The starting design is an antibody Fv, made of heavy (HC) and light (LC) variable domains, directed at a DUF2158 domain-containing protein from Noviherbaspirillum. All structures and outcomes here are model predictions, untested by experiment.

Target: MASVITHHSVRIVTLEPGDTVATQGLPGDIILEDIGRGWITHFIDEDGTVESYEDPFDTYNKALGSAKAAAEYQASGE

Starting design: VH: EVQLQQSGAELVRPGASVKLSCTASGFSSTSRGMHWVKQRPEQGLEWIGRIDLNSGETRYAPKFQDKATITADTSSNTAYLQLSSLTSEDTAVYYCTRYEMRNFIIDVYWGQGTTLTVSS VL: DIQMTQTTSSLSASLGDRVTISCRASQDISHKLNWYQQKPDGTVKLLIYYALLRASGVPSRFSGSGSGTDYSLTISNLEQEDIATYFCQQYDSLPRTFGGGTKLEIK

Numbering is sequential along each chain, and residues without an HC or LC prefix belong to the target. The Fv straddles a target helix, with HC CDR3 against Ala69, Ala70 and Tyr73 and LC CDR2 along Lys62, Gly65, Ser66, Lys68 and Ala69. HC Phe104 reaches the neighboring strands, while HC His35 and LC Arg96 hold the terminal Glu78. This design is the first incumbent, the best so far, on which each mutant is built and against which it is judged.

## HC I106N and LC R96E

HC Ile106 packs against Ala69 and Tyr73, and LC Arg96 forms a salt bridge with Glu78. What happens with asparagine and glutamate in their places?

The pair is predicted to be severely damaging, and no reliable binding pose emerges. Lost hydrophobic packing or repulsion from Glu78 could be responsible.

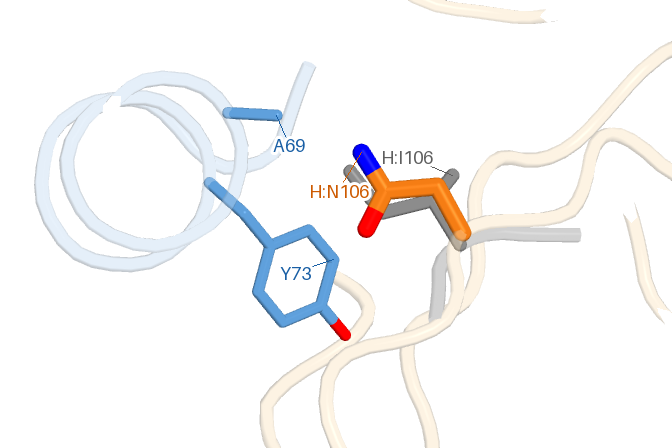
HC I106N near Ala69 and Tyr73, with the old side chain gray, the new one orange and target residues blue. The close-ups each come from a single predicted structure, whose polar contacts are dashed; the description keeps to bonds found in a majority of the models.

## HC M101Y

HC Met101 lies against Ala70 and Tyr73. How does an aromatic ring fare here?

It is predicted to be tolerated, with no clear gain, so the incumbent stays. Tyrosine keeps both contacts, suggesting room for a ring. Nearby, HC Phe104 gains Ser52 but loses Ile30 and its backbone hydrogen bond to Ser66.

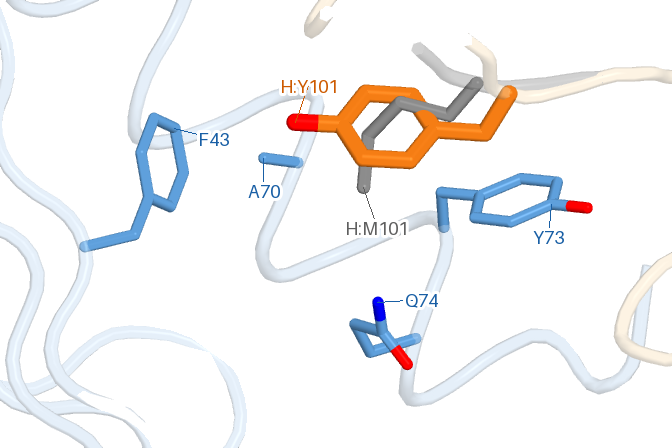
HC M101Y with Phe43, Ala70, Tyr73 and Gln74.

## LC K32R

LC Lys32 only grazes His8 and Glu72. Does exchanging one positive side chain for another matter?

The modelled interface improves, and this mutant becomes the incumbent. Arginine forms a salt bridge with Glu72, probably because its longer reach and broad guanidinium group suit that carboxylate.

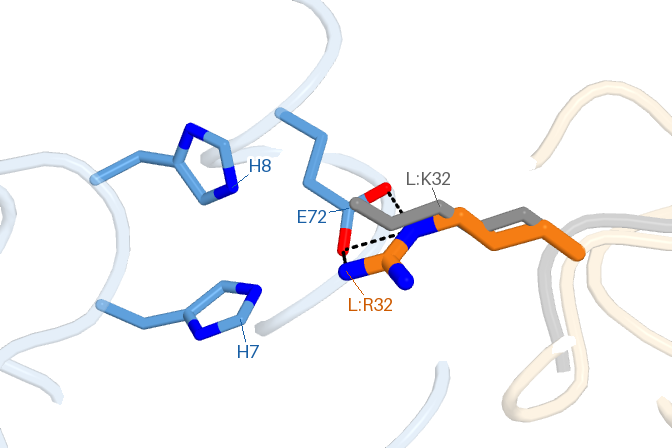
LC K32R with His7, His8 and Glu72.

## HC N54R, HC E100H and LC R32N

HC Asn54 has no stable contact, HC Glu100 brushes Tyr73, and LC Arg32 pairs with Glu72. What comes of replacing all three?

The mutant ranks far lower. Neither new HC residue engages the target. LC Asn32 offers Glu72 only a neutral hydrogen bond, and LC Tyr50 loses its own bond to that glutamate. Weaker pairing with Glu72 is a plausible cause, though not an isolated one.

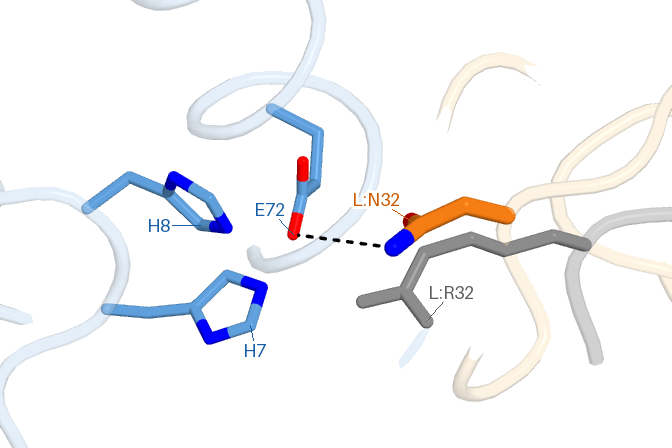
LC R32N with His7, His8 and Glu72.

## HC T30S, E100L and R102E

HC Thr30 skims Tyr73 and Gly77, HC Glu100 skims Tyr73, and HC Arg102 has no lasting contact. Will a smaller side chain and two charge changes register?

The rank holds about level, and the incumbent remains. All three positions still make little or no contact, which may explain the indifference.

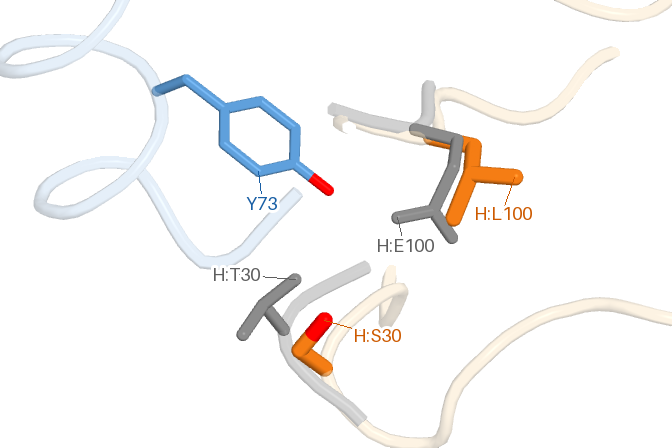
HC T30S and E100L beside Tyr73.

## HC R32S and LC R96W

HC Arg32 hydrogen-bonds to the backbone of Ser76 and Gly77, while LC Arg96 pairs with Glu78. What follows when both arginines go?

The exchange is predicted to be tolerated, without displacing the incumbent. HC Ser32 still rests on Gly77, and LC Trp96 packs against Glu78. That packing may offset the lost bonds, or those bonds may contribute little.

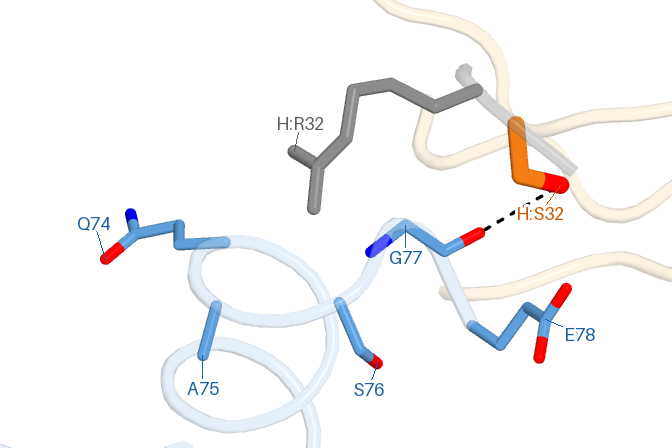
HC R32S along the target from Gln74 to Glu78.

## LC R96K

Can lysine stand in for LC Arg96 in its salt bridge with Glu78?

The modelled interface is about as good, and the incumbent is kept. Lysine preserves the bridge, so arginine's particular shape seems unnecessary here.

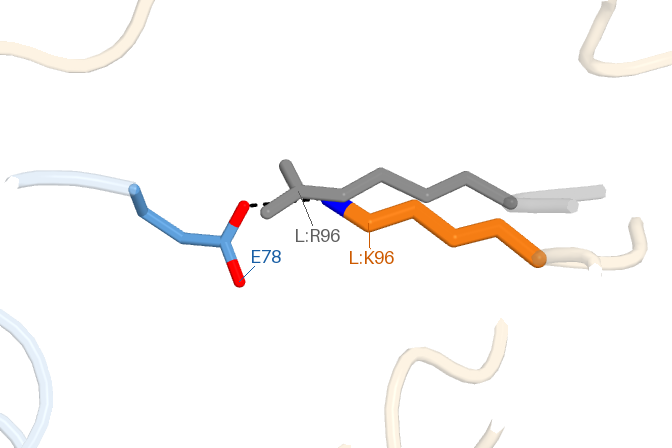
LC R96K beside Glu78.

## HC E100A and LC R32V

HC Glu100 has only a glancing contact with Tyr73, and LC Arg32 bridges to Glu72. How do two small nonpolar replacements compare?

They bring a large predicted loss. HC Ala100 still brushes Tyr73, but LC Val32 scarcely reaches Glu72 and cannot pair with it. The missing bridge is the likelier cause, although the HC mutation may contribute.

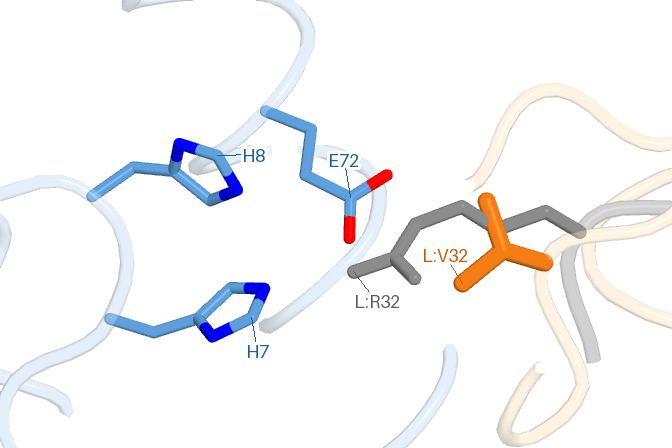
LC R32V with His7, His8 and Glu72.

## HC T30S and M101Y

HC Thr30 lightly touches Tyr73 and Gly77, and HC Met101 packs against Ala70 and Tyr73. Both mutations have appeared in mutants that ranked level, so what do they do together?

The combination is predicted to be advantageous and becomes the incumbent. HC Ser30 remains peripheral, and HC Tyr101 keeps methionine's partners. Elsewhere, HC Arg50 gains a hydrogen bond to the Gly77 backbone and HC Phe104 regains Tyr53. A subtle repositioning may be at work, but neither mutation can take sole credit.

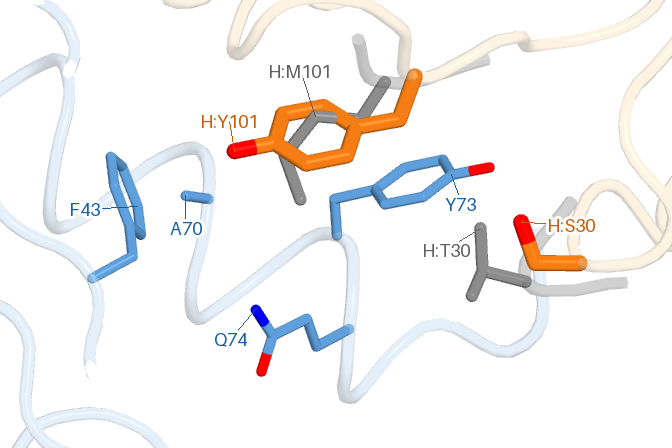
HC M101Y and T30S with Phe43, Ala70, Tyr73 and Gln74.

## HC E100R

HC Glu100 makes only a faint contact with Tyr73. Does reversing its charge have any effect?

The modelled interface deteriorates. Arginine finds no steady partner on the target, and so small a change in contacts does not explain the loss.

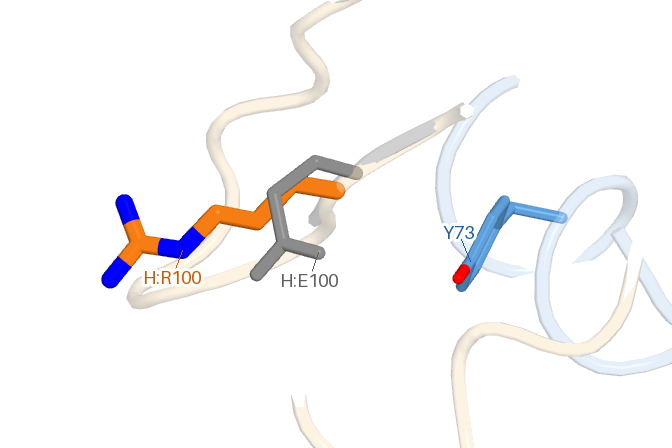
HC E100R beside Tyr73.

## HC Y101L and LC R32N

HC Tyr101 covers Ala70 and Tyr73, while LC Arg32 packs and pairs with Glu72. How do leucine and asparagine serve instead?

This mutant falls far below the incumbent. Leucine retains both contacts, but asparagine hardly meets Glu72, and LC Tyr50 lets go of it too. Suspicion again falls on the Glu72 site, without clearing leucine.

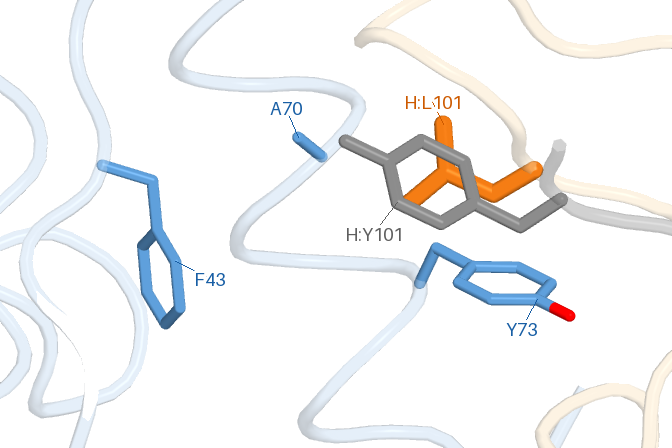
HC Y101L with Phe43, Ala70 and Tyr73.

## HC S31K, HC F104L and LC Y91R

HC Ser31 grazes Tyr73 and Glu78, HC Phe104 packs against Phe43, Glu51 and Tyr53, and LC Tyr91 grazes Glu72. What results from two added positive charges and an aliphatic side chain on the strands?

The predicted loss is large. HC Lys31 only brushes Gly77, and HC Leu104 shifts toward Thr41 and His42. LC Arg91 forms a salt bridge with Glu78, but HC His35 and HC Arg32 lose their hydrogen bonds to it. The new bridge may disturb existing bonds, or the strands may prefer a ring.

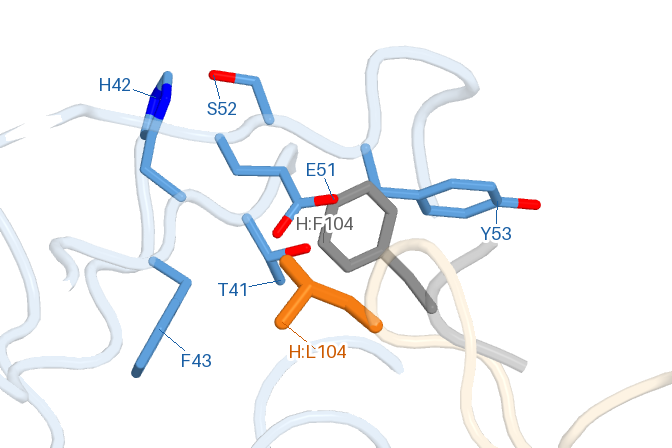
HC F104L with Thr41, His42, Phe43, Glu51, Ser52 and Tyr53.

## HC R32H and LC Y49L

HC Arg32 rests on Gly77 and shares a backbone hydrogen bond with Glu78, while the framework residue LC Tyr49 lies against Ala69. Do histidine and leucine suit these sites?

The mutant ranks much lower and has no dependable pose. Serine was tolerated at HC 32 in another pairing, which hints that the LC tyrosine matters, but histidine could also fit poorly.

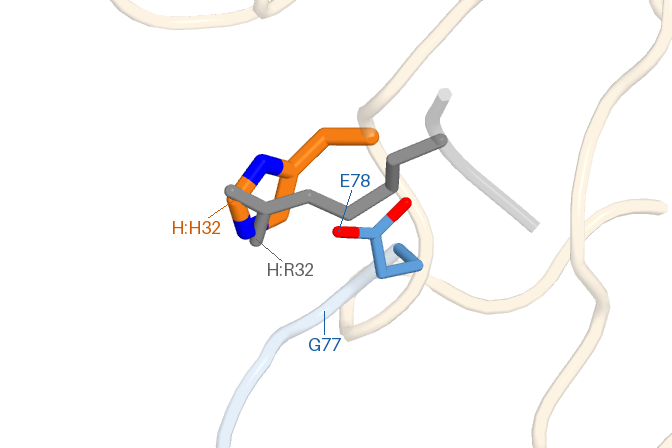
HC R32H with Gly77 and Glu78.

## HC I106L, LC R32K and LC Y50F

HC Ile106 contacts Ala69 and Tyr73, and LC Arg32 bridges to Glu72. LC Tyr50 lies along Gly65, Lys68 and Ala69 and hydrogen-bonds to Glu72. What is the effect of three conservative mutations?

They are predicted to be highly damaging, leaving the pose uncertain. Phenylalanine lacks the hydroxyl, and lysine made little contact at LC 32 originally, so Glu72 may lose both partners. Leucine's different branching could also matter.

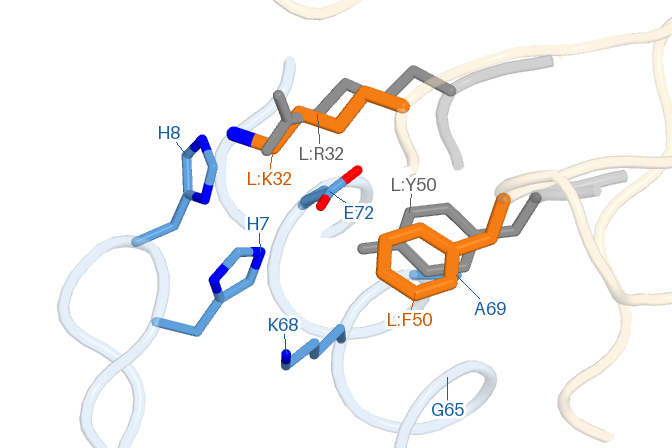
LC Y50F and R32K with His7, His8, Gly65, Lys68, Ala69 and Glu72.

## HC S30H, HC Y99N and LC H31D

HC Ser30 skims Tyr73 and Glu78, HC Tyr99 packs against both, and LC His31 has no stable contact. How does this trio compare?

It yields a predicted gain and becomes the incumbent. HC His30 packs against Tyr73 and Gln74 and hydrogen-bonds to their backbone, while HC Ser31 adds a bond to Tyr73. HC Asn99 keeps only Glu78, and LC Asp31 remains unengaged. Histidine's hold near the helix end is an appealing explanation, but no mutant tests it alone.

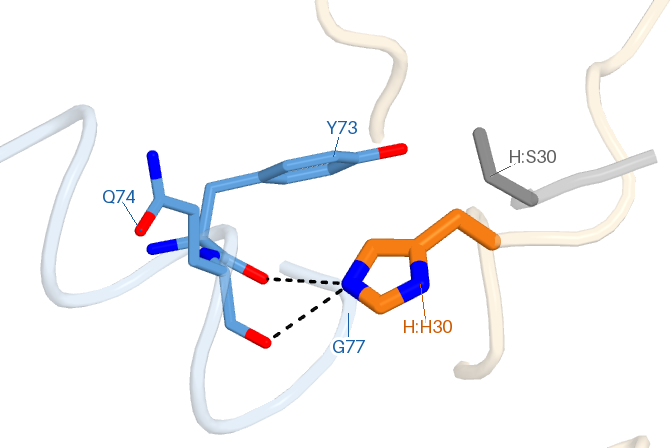
HC S30H with Tyr73, Gln74 and Gly77.

## LC R96Y

LC Arg96 still forms its salt bridge with Glu78. What if tyrosine takes its place?

The mutation is predicted to be tolerated, and the incumbent stands. Tyrosine makes no steady target contact, suggesting that this bridge is dispensable.

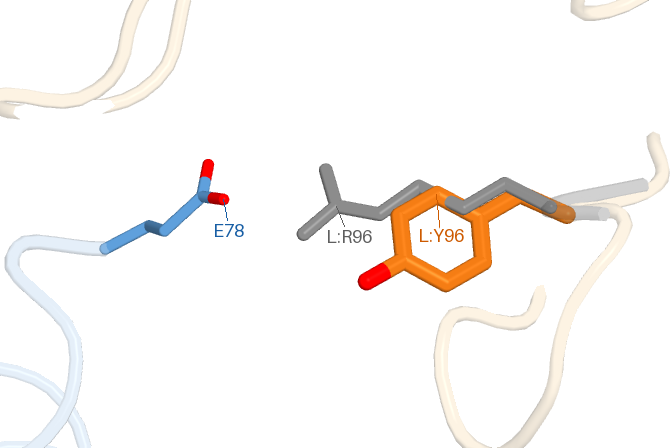
LC R96Y beside Glu78.

## What the predictions favor

The best design carries HC T30H, Y99N and M101Y with LC H31D and K32R. It ranks far above the start, with a confidently modelled interface.

Best design: VH: EVQLQQSGAELVRPGASVKLSCTASGFSSHSRGMHWVKQRPEQGLEWIGRIDLNSGETRYAPKFQDKATITADTSSNTAYLQLSSLTSEDTAVYYCTRNEYRNFIIDVYWGQGTTLTVSS VL: DIQMTQTTSSLSASLGDRVTISCRASQDISDRLNWYQQKPDGTVKLLIYYALLRASGVPSRFSGSGSGTDYSLTISNLEQEDIATYFCQQYDSLPRTFGGGTKLEIK

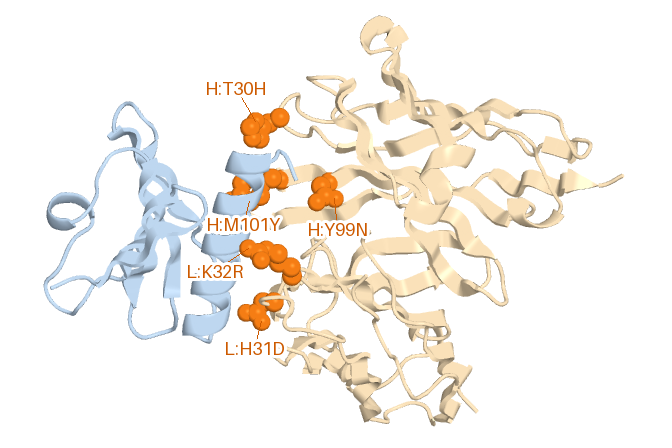
The whole final complex, with the target pale blue, the binder pale orange and side chains that differ from the start as orange spheres.

The predictions most clearly favor arginine at LC 32, pairing with Glu72 alongside the hydroxyl of LC Tyr50. Every mutant that gives up this arginine ranks far lower, though each carries other mutations too.

Along the helix, the favored design uses aromatic and hydrophobic side chains: LC Tyr49 on Ala69, LC Leu52 and LC Leu53 around Lys62, and HC Tyr101 and HC Ile106 against Tyr73. HC Phe104 covers Phe43 and Tyr53 on the strands. HC His30 supplies packing and backbone hydrogen bonds at Tyr73 and Gln74, and HC His35 donates a hydrogen bond to Glu78.

LC 96 is more permissive, accepting lysine or tyrosine. The predictions argue against arginine at HC 100 and, less firmly because the mutations came in groups, against glutamate at LC 96, arginine at LC 91, and replacing HC Phe104, HC Ile106, LC Tyr49 or LC Tyr50.